# Editing an antibody Fv against an IS110-like transposase

The target is the transposase IS110-like N-terminal domain-containing protein from Bacillota.

Target sequence: MISVGIDVSKGKSTVCILKPYGEIVSKPFNITHTQKDLSELSSMLFRLNDEVKIVMEATGIYHLPVLTYLQEKGFFVSVINPYLMKSYRNEKSAKSQNRQD

Starting Fv, with VH and VL each numbered sequentially: VH: DVQLQESGPSLVKPSQTLSLTCSVTGDSITSGYWSWIRKFPGNRLEYMGYVRYSGGAYYNPSLKSRISITRDTSKNQYYLDLNSVTTEDTATYYCANKGLEYWGQGTLVTVSA VL: DIVLTQSPATLSVTPGNSVSLSCRASQSVEDYLHWYQQKSHESPRLLIKAASSRASGIPSRFSGSGSGTDFTLSINSVETEDFGMYFCQQMYDELITFGGGTKLEIK

All structures here are computed models, so every effect on binding is a prediction rather than a measurement.

## 1. VH Y53S + VL D93V

VH Y53 lies in CDR-H2 and VL D93 in CDR-L3. Neither has assignable contacts, because the starting Fv cannot be placed reliably on the target. For this pair, predicted binding moves sharply upward, and the mutant becomes the running best.

VH S53 now grazes target E51, and VL V93 rests against helical target S43. Shedding a bulky ring and a negative charge may let the loops settle, though either edit could be responsible.

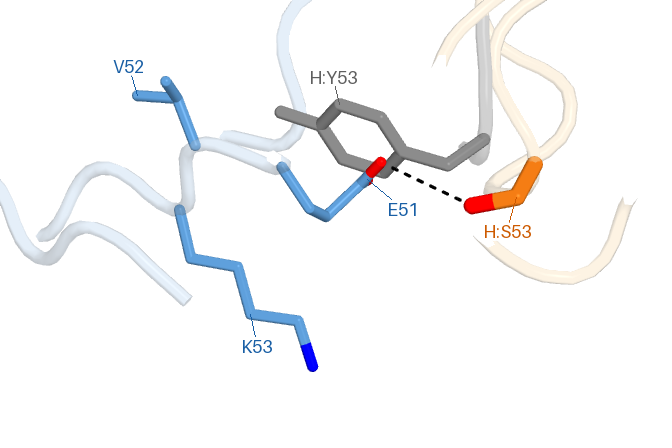
VH Y53S near target E51, V52 and K53, with the old side chain gray, the new one orange and target residues blue. Each close-up shows one of several predicted models, with close polar atoms joined by dashes; the description keeps to bonds found in a majority of the models.

## 2. VH Y50F + VH G56E

In CDR-H2, Y50 packs against target F46 and hydrogen-bonds to the backbone of target K73, while G56 skims target G74. Predicted binding with these edits worsens.

VH F50 only brushes F46 and K73. VH E56 reaches target G74 and F76, but VH R52 and S54 lose their packing on those same residues. The missing hydroxyl probably costs an anchor, and the glutamate may displace its neighbors.

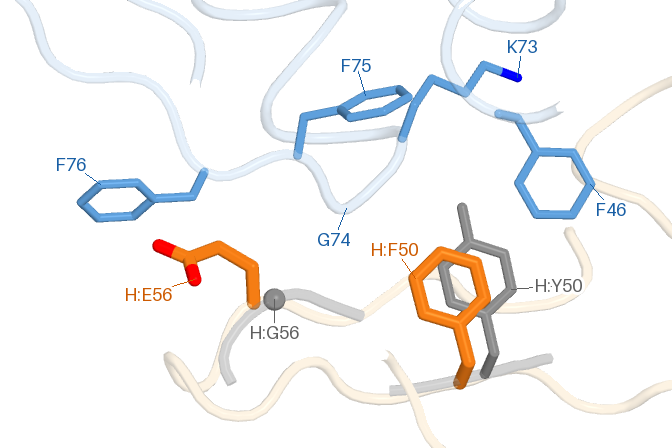
VH Y50F + VH G56E with target F46, K73, G74, F75 and F76.

## 3. VH L100F + VL M91R + VL E94P

VH L100, in CDR-H3, has no lasting contact. In CDR-L3, M91 leans on target F46, while E94 hydrogen-bonds to target S42 and S43 and lies against S42, F46 and K73. This mutant gives a predicted affinity gain and becomes the running best.

VH F100 still makes no stable contact, and VL R91 only skims target F46 and R47. VL P94 packs against S43 and F46. VH K98 gains packing on target N49, while VH R52 loses a hydrogen bond to the target G74 backbone. A rigid, nonpolar proline may suit this helix face well enough to offset the lost bonds, but its share cannot be isolated.

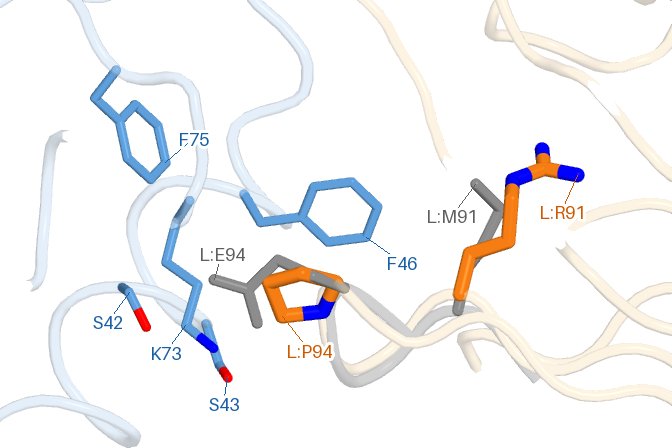
VL E94P + VL M91R with target S42, S43, F46, K73 and F75.

## 4. VH R52P + VH S54G + VL P94S

VH R52 rests on target F75, VH S54 grazes target G74 and F76, and VL P94 covers target S43 and F46. Here predicted binding turns steeply downward.

All the replacements make only glancing contact. VH G32 loses its hydrogen bond to target E51, and VH K98 lets go of target N49. Removing packing from CDR-H2 and CDR-L3 together probably loosens the whole interface.

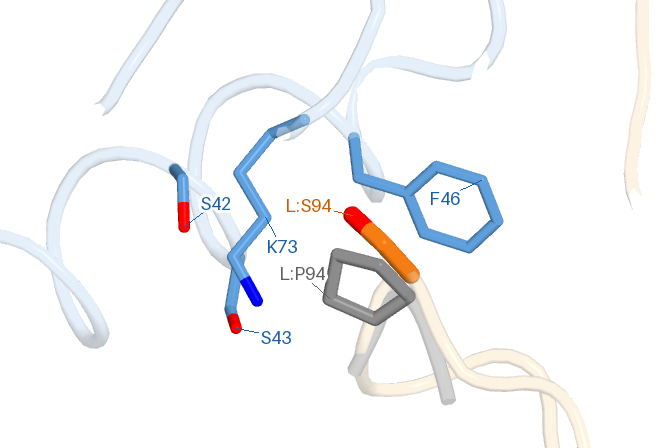
VL P94S with target S42, S43, F46 and K73.

## 5. VH G32P + VH G56T

VH G32, in CDR-H1, hydrogen-bonds through its backbone to target E51, and VH G56 lightly touches target G74. Modeled binding with this pair worsens greatly.

VH P32 packs against target D50 and E51, and VH T56 against G74 and F75. VH R52 regains its bond to G74, but VH K98 loses its bond to the target N49 backbone. Proline has no amide hydrogen to donate, and the added packing seems a poor substitute for the bond to E51.

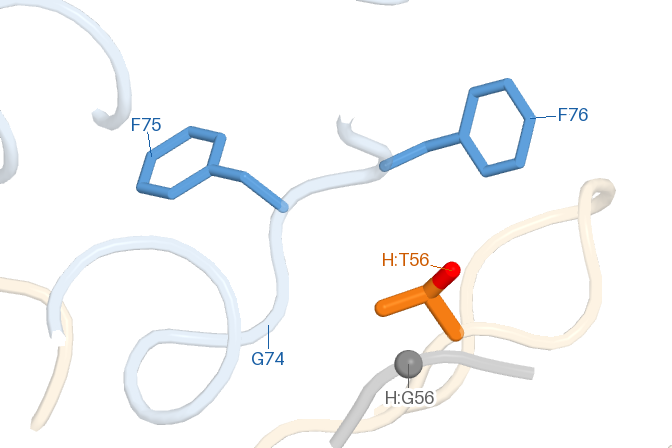
VH G56T with target G74, F75 and F76.

## 6. VH K98Q + VL Y32W + VL R91V

VH K98 lies along target N49 and hydrogen-bonds to its backbone. VL Y32, in CDR-L1, packs against target R47, and VL R91 skims F46 and R47. The mutant shows a large loss of predicted affinity.

The pose shifts, and VH Q98 merely brushes target L48 and N49. The VL replacements keep similar contacts. Losing lysine's reach to the backbone is a plausible cause, although the larger tryptophan could also move the Fv.

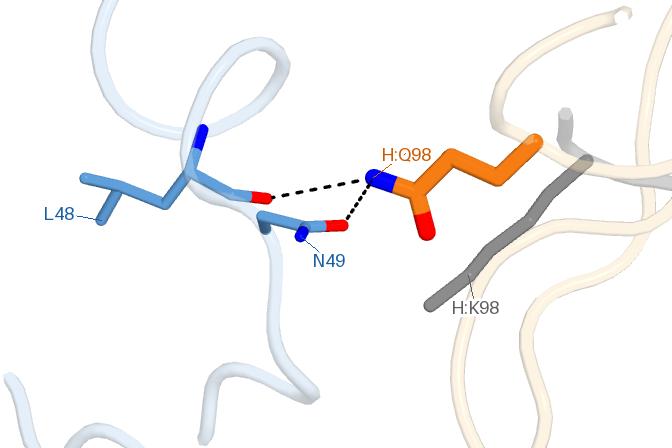
VH K98Q with target L48 and N49.

## 7. VH S54L + VH G99N

VH S54 has only slight contact with target G74 and F76, and VH G99, in CDR-H3, has no persistent partner. The direction of predicted binding is upward, and this mutant becomes the running best.

VH L54 packs against F76, VH N99 hydrogen-bonds to target N49, and VH R52 gains a bond to the target D50 backbone. Both edits appear to fill underused positions with matching chemistry: a greasy side chain against an aromatic ring, and an amide against an amide.

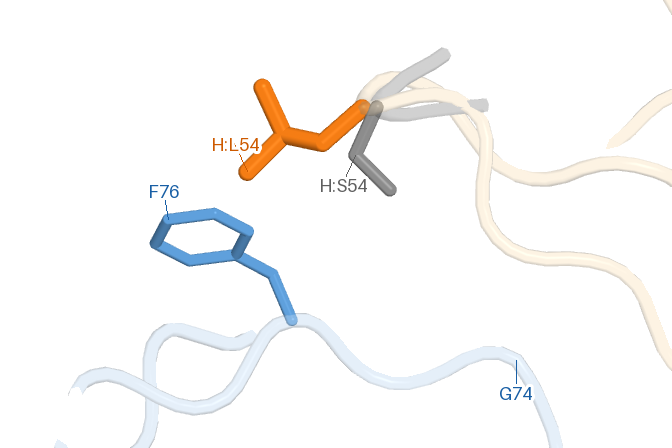
VH S54L with target G74 and F76.

## 8. VH Y33H + VH Y50R + VL Y32F

VH Y33, in CDR-H1, and VH Y50 both press on target F46, with Y50 also bonded to the target K73 backbone. VL Y32 lies against target R47. Computed binding with these edits deteriorates sharply.

No dependable pose remains, so new contacts cannot be read. More polar side chains around F46 probably undo its aromatic packing, and the effect of VL Y32F cannot be separated.

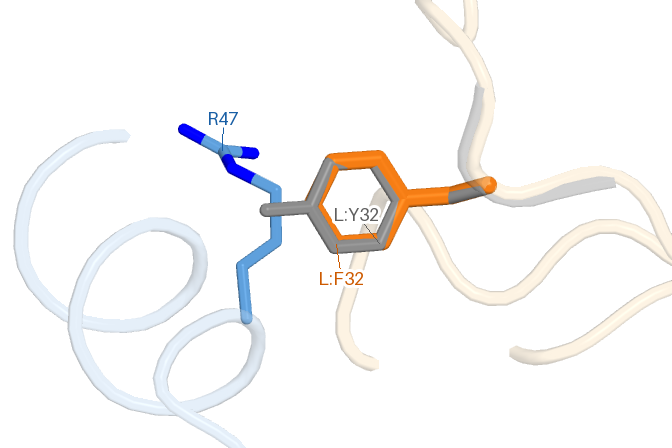
VL Y32F beside target R47, with the mutant laid onto the earlier design's pose.

## 9. VH Y33D + VH Y58I

VH Y33 packs against target F46, and VH Y58, in CDR-H2, against target K73. The pair brings a large predicted affinity loss.

Again the complex is too uncertain to interpret. Aspartate is short, charged and likely a poor partner for a phenyl ring, while isoleucine lacks the flat face that tyrosine offers a lysine chain.

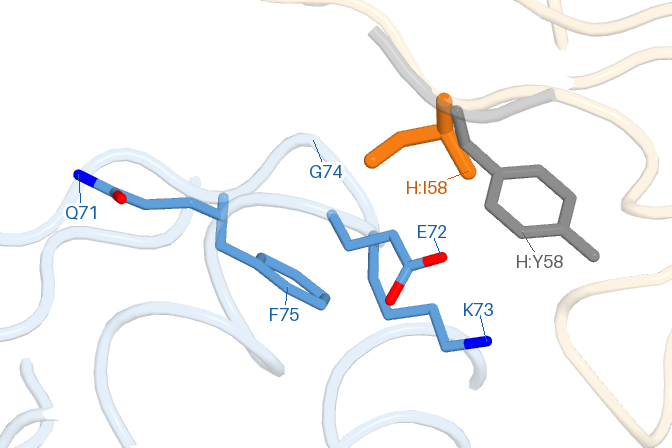
VH Y58I near target Q71, E72, K73, G74 and F75, with the mutant laid onto the earlier design's pose.

## 10. VH R52H + VH L54Q

VH R52 hydrogen-bonds to the target D50 backbone and lies across target G74 and F75. VH L54 rests on target F76. Predicted binding heads far downward.

VH H52 packs against target E51 instead, while VH Q54 stays on F76. VH Y33 and VL V93 lose their packing, and VH K98 its hydrogen bond. Histidine may be too short to bridge the target's loops as arginine does, and glutamine is a more polar partner for F76.

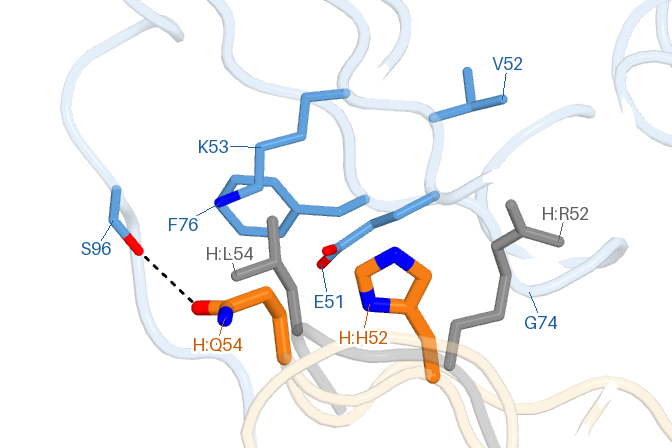
VH R52H + VH L54Q with target E51, V52, K53, G74, F76 and S96, the old binder laid onto the new pose.

## 11. VH Y33F + VL I96P

VH Y33 and VL I96, in CDR-L3, both sit against target F46. Binding with this mutant is predicted to weaken.

Both replacements still pack against F46, so the contacts do not explain the decline. The tyrosine hydroxyl may matter, or proline may strain the loop.

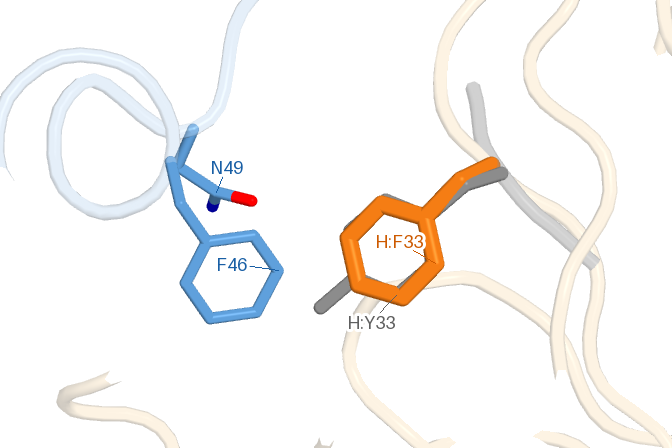
VH Y33F with target F46 and N49.

## 12. VH N99L + VL Y32D

VH N99 hydrogen-bonds to target N49, and VL Y32 packs against target R47. The modeled result is a large loss of affinity.

VL D32 keeps packing on R47 and forms a salt bridge with it, as does VL E30. However, VH L99 only grazes N49, VH K98 stops packing there, and the hydrogen bonds from VH R52 to target D50 and from VL Y92 to R47 disappear. The new charge pairs apparently cannot repay the disrupted network.

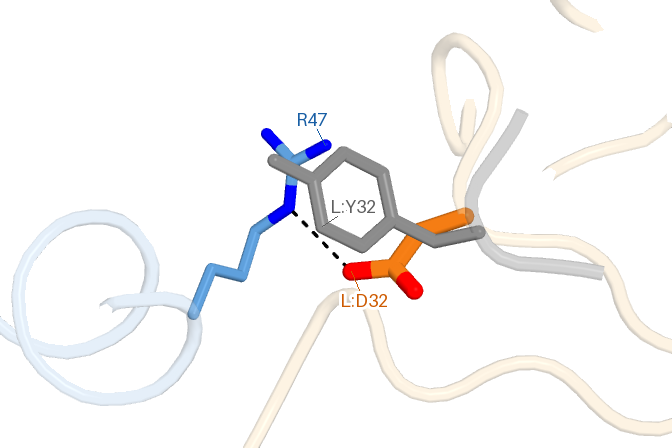
VL Y32D with target R47.

## 13. VH Y33Q + VL Y32L + VL Y92W

VH Y33 contacts target F46. VL Y32 and Y92 pack against target R47, with Y92, in CDR-L3, also bonding to it through its own backbone. Predicted binding moves strongly downward.

VL L32 and W92 preserve the R47 contacts, but VH Q33 scarcely reaches F46, and VL V93 leaves target S43. The missing ring at VH 33 is a likely contributor.

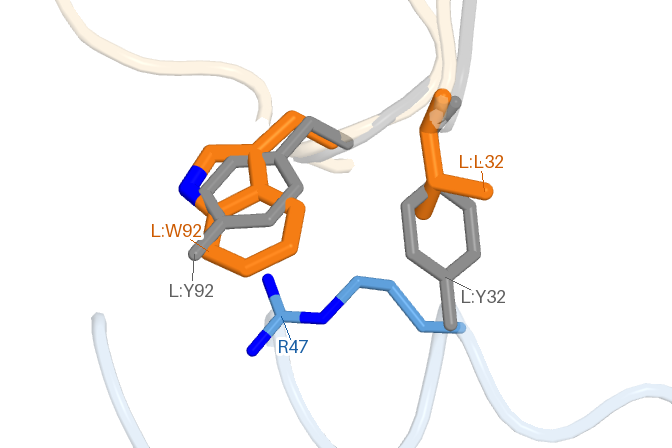
VL Y92W + VL Y32L with target R47.

## 14. VH G32A + VH Y50D + VL R91S

The VH G32 backbone bonds to target E51, VH Y50 engages target F46 and K73, and VL R91 brushes F46 and R47. Expected binding with these edits is far poorer.

The Fv no longer takes a credible position. Aspartate at VH 50 probably can neither cover F46 nor reach the K73 backbone, and alanine may crowd CDR-H1.

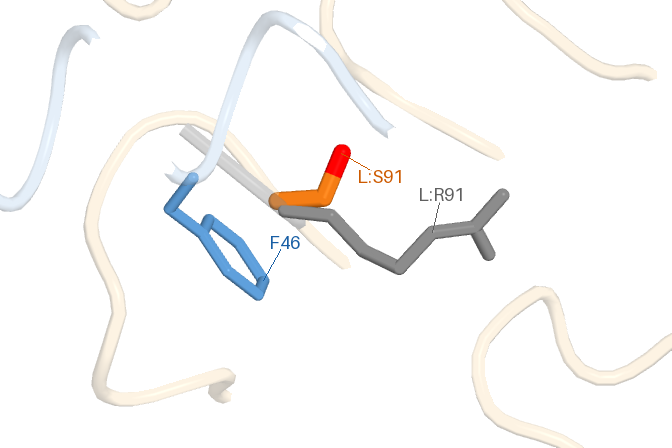
VL R91S near target F46, with the mutant laid onto the earlier design's pose.

## 15. VH G32S + VH G56P + VH K98R

VH G32 hydrogen-bonds to target E51, VH G56 skims target G74, and VH K98 holds target N49. This mutant shows a steep predicted affinity loss.

No trustworthy arrangement emerges. The glycines may permit loop shapes or close approaches that larger residues cannot, and arginine, despite keeping the charge, may not fit where lysine does.

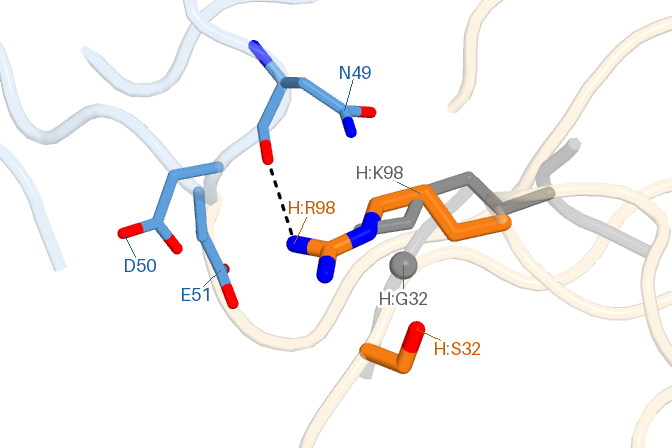
VH K98R + VH G32S with target N49, D50 and E51.

## What the target wants from a binder

The best design overall is mutant 7, which carries VH Y53S + S54L + G99N + L100F and VL M91R + D93V + E94P. It has a confidently modeled interface and far better predicted binding than the start.

Final sequence: VH: DVQLQESGPSLVKPSQTLSLTCSVTGDSITSGYWSWIRKFPGNRLEYMGYVRSLGGAYYNPSLKSRISITRDTSKNQYYLDLNSVTTEDTATYYCANKNFEYWGQGTLVTVSA VL: DIVLTQSPATLSVTPGNSVSLSCRASQSVEDYLHWYQQKSHESPRLLIKAASSRASGIPSRFSGSGSGTDFTLSINSVETEDFGMYFCQQRYVPLITFGGGTKLEIK

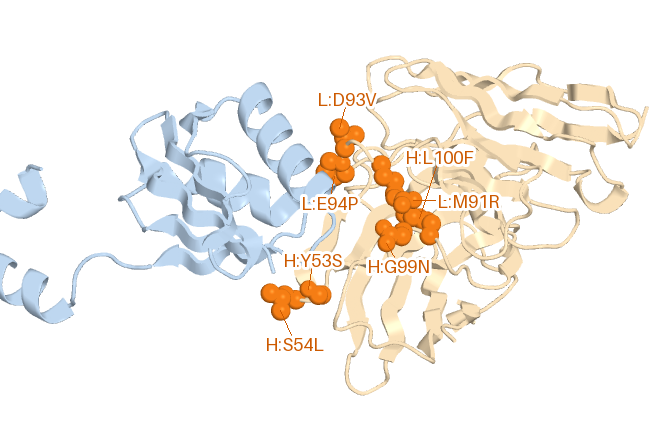
The final complex, with the target pale blue, the binder pale orange and side chains that differ from the start as orange spheres.

On the target's helix, the predictions favor aromatic and nonpolar packing. VH Y33, VH Y50, VL P94 and VL I96 surround F46, VL V93 covers S43, and VL Y32 and Y92 lie against R47.

At the target's N49 to E51 loop, they favor well-placed hydrogen bonds: VH K98 and N99 to N49, VH R52 to the D50 backbone, and VH S53 and the G32 backbone to E51. Along target E72 to F76, VH L54 supplies hydrophobic packing on F76, R52 spans G74 and F75, and Y58 rests on K73. VH Y50 and A57 bond to the target backbone, and framework VH K64 forms a salt bridge with E72.

The predictions disfavor replacing the tyrosines around target F46, enlarging VH G32 or G56, and exchanging VH R52 or K98. New salt bridges or packing seem not to pay when they cost established hydrogen bonds. Because every mutant combines edits, these preferences remain inferences about individual positions.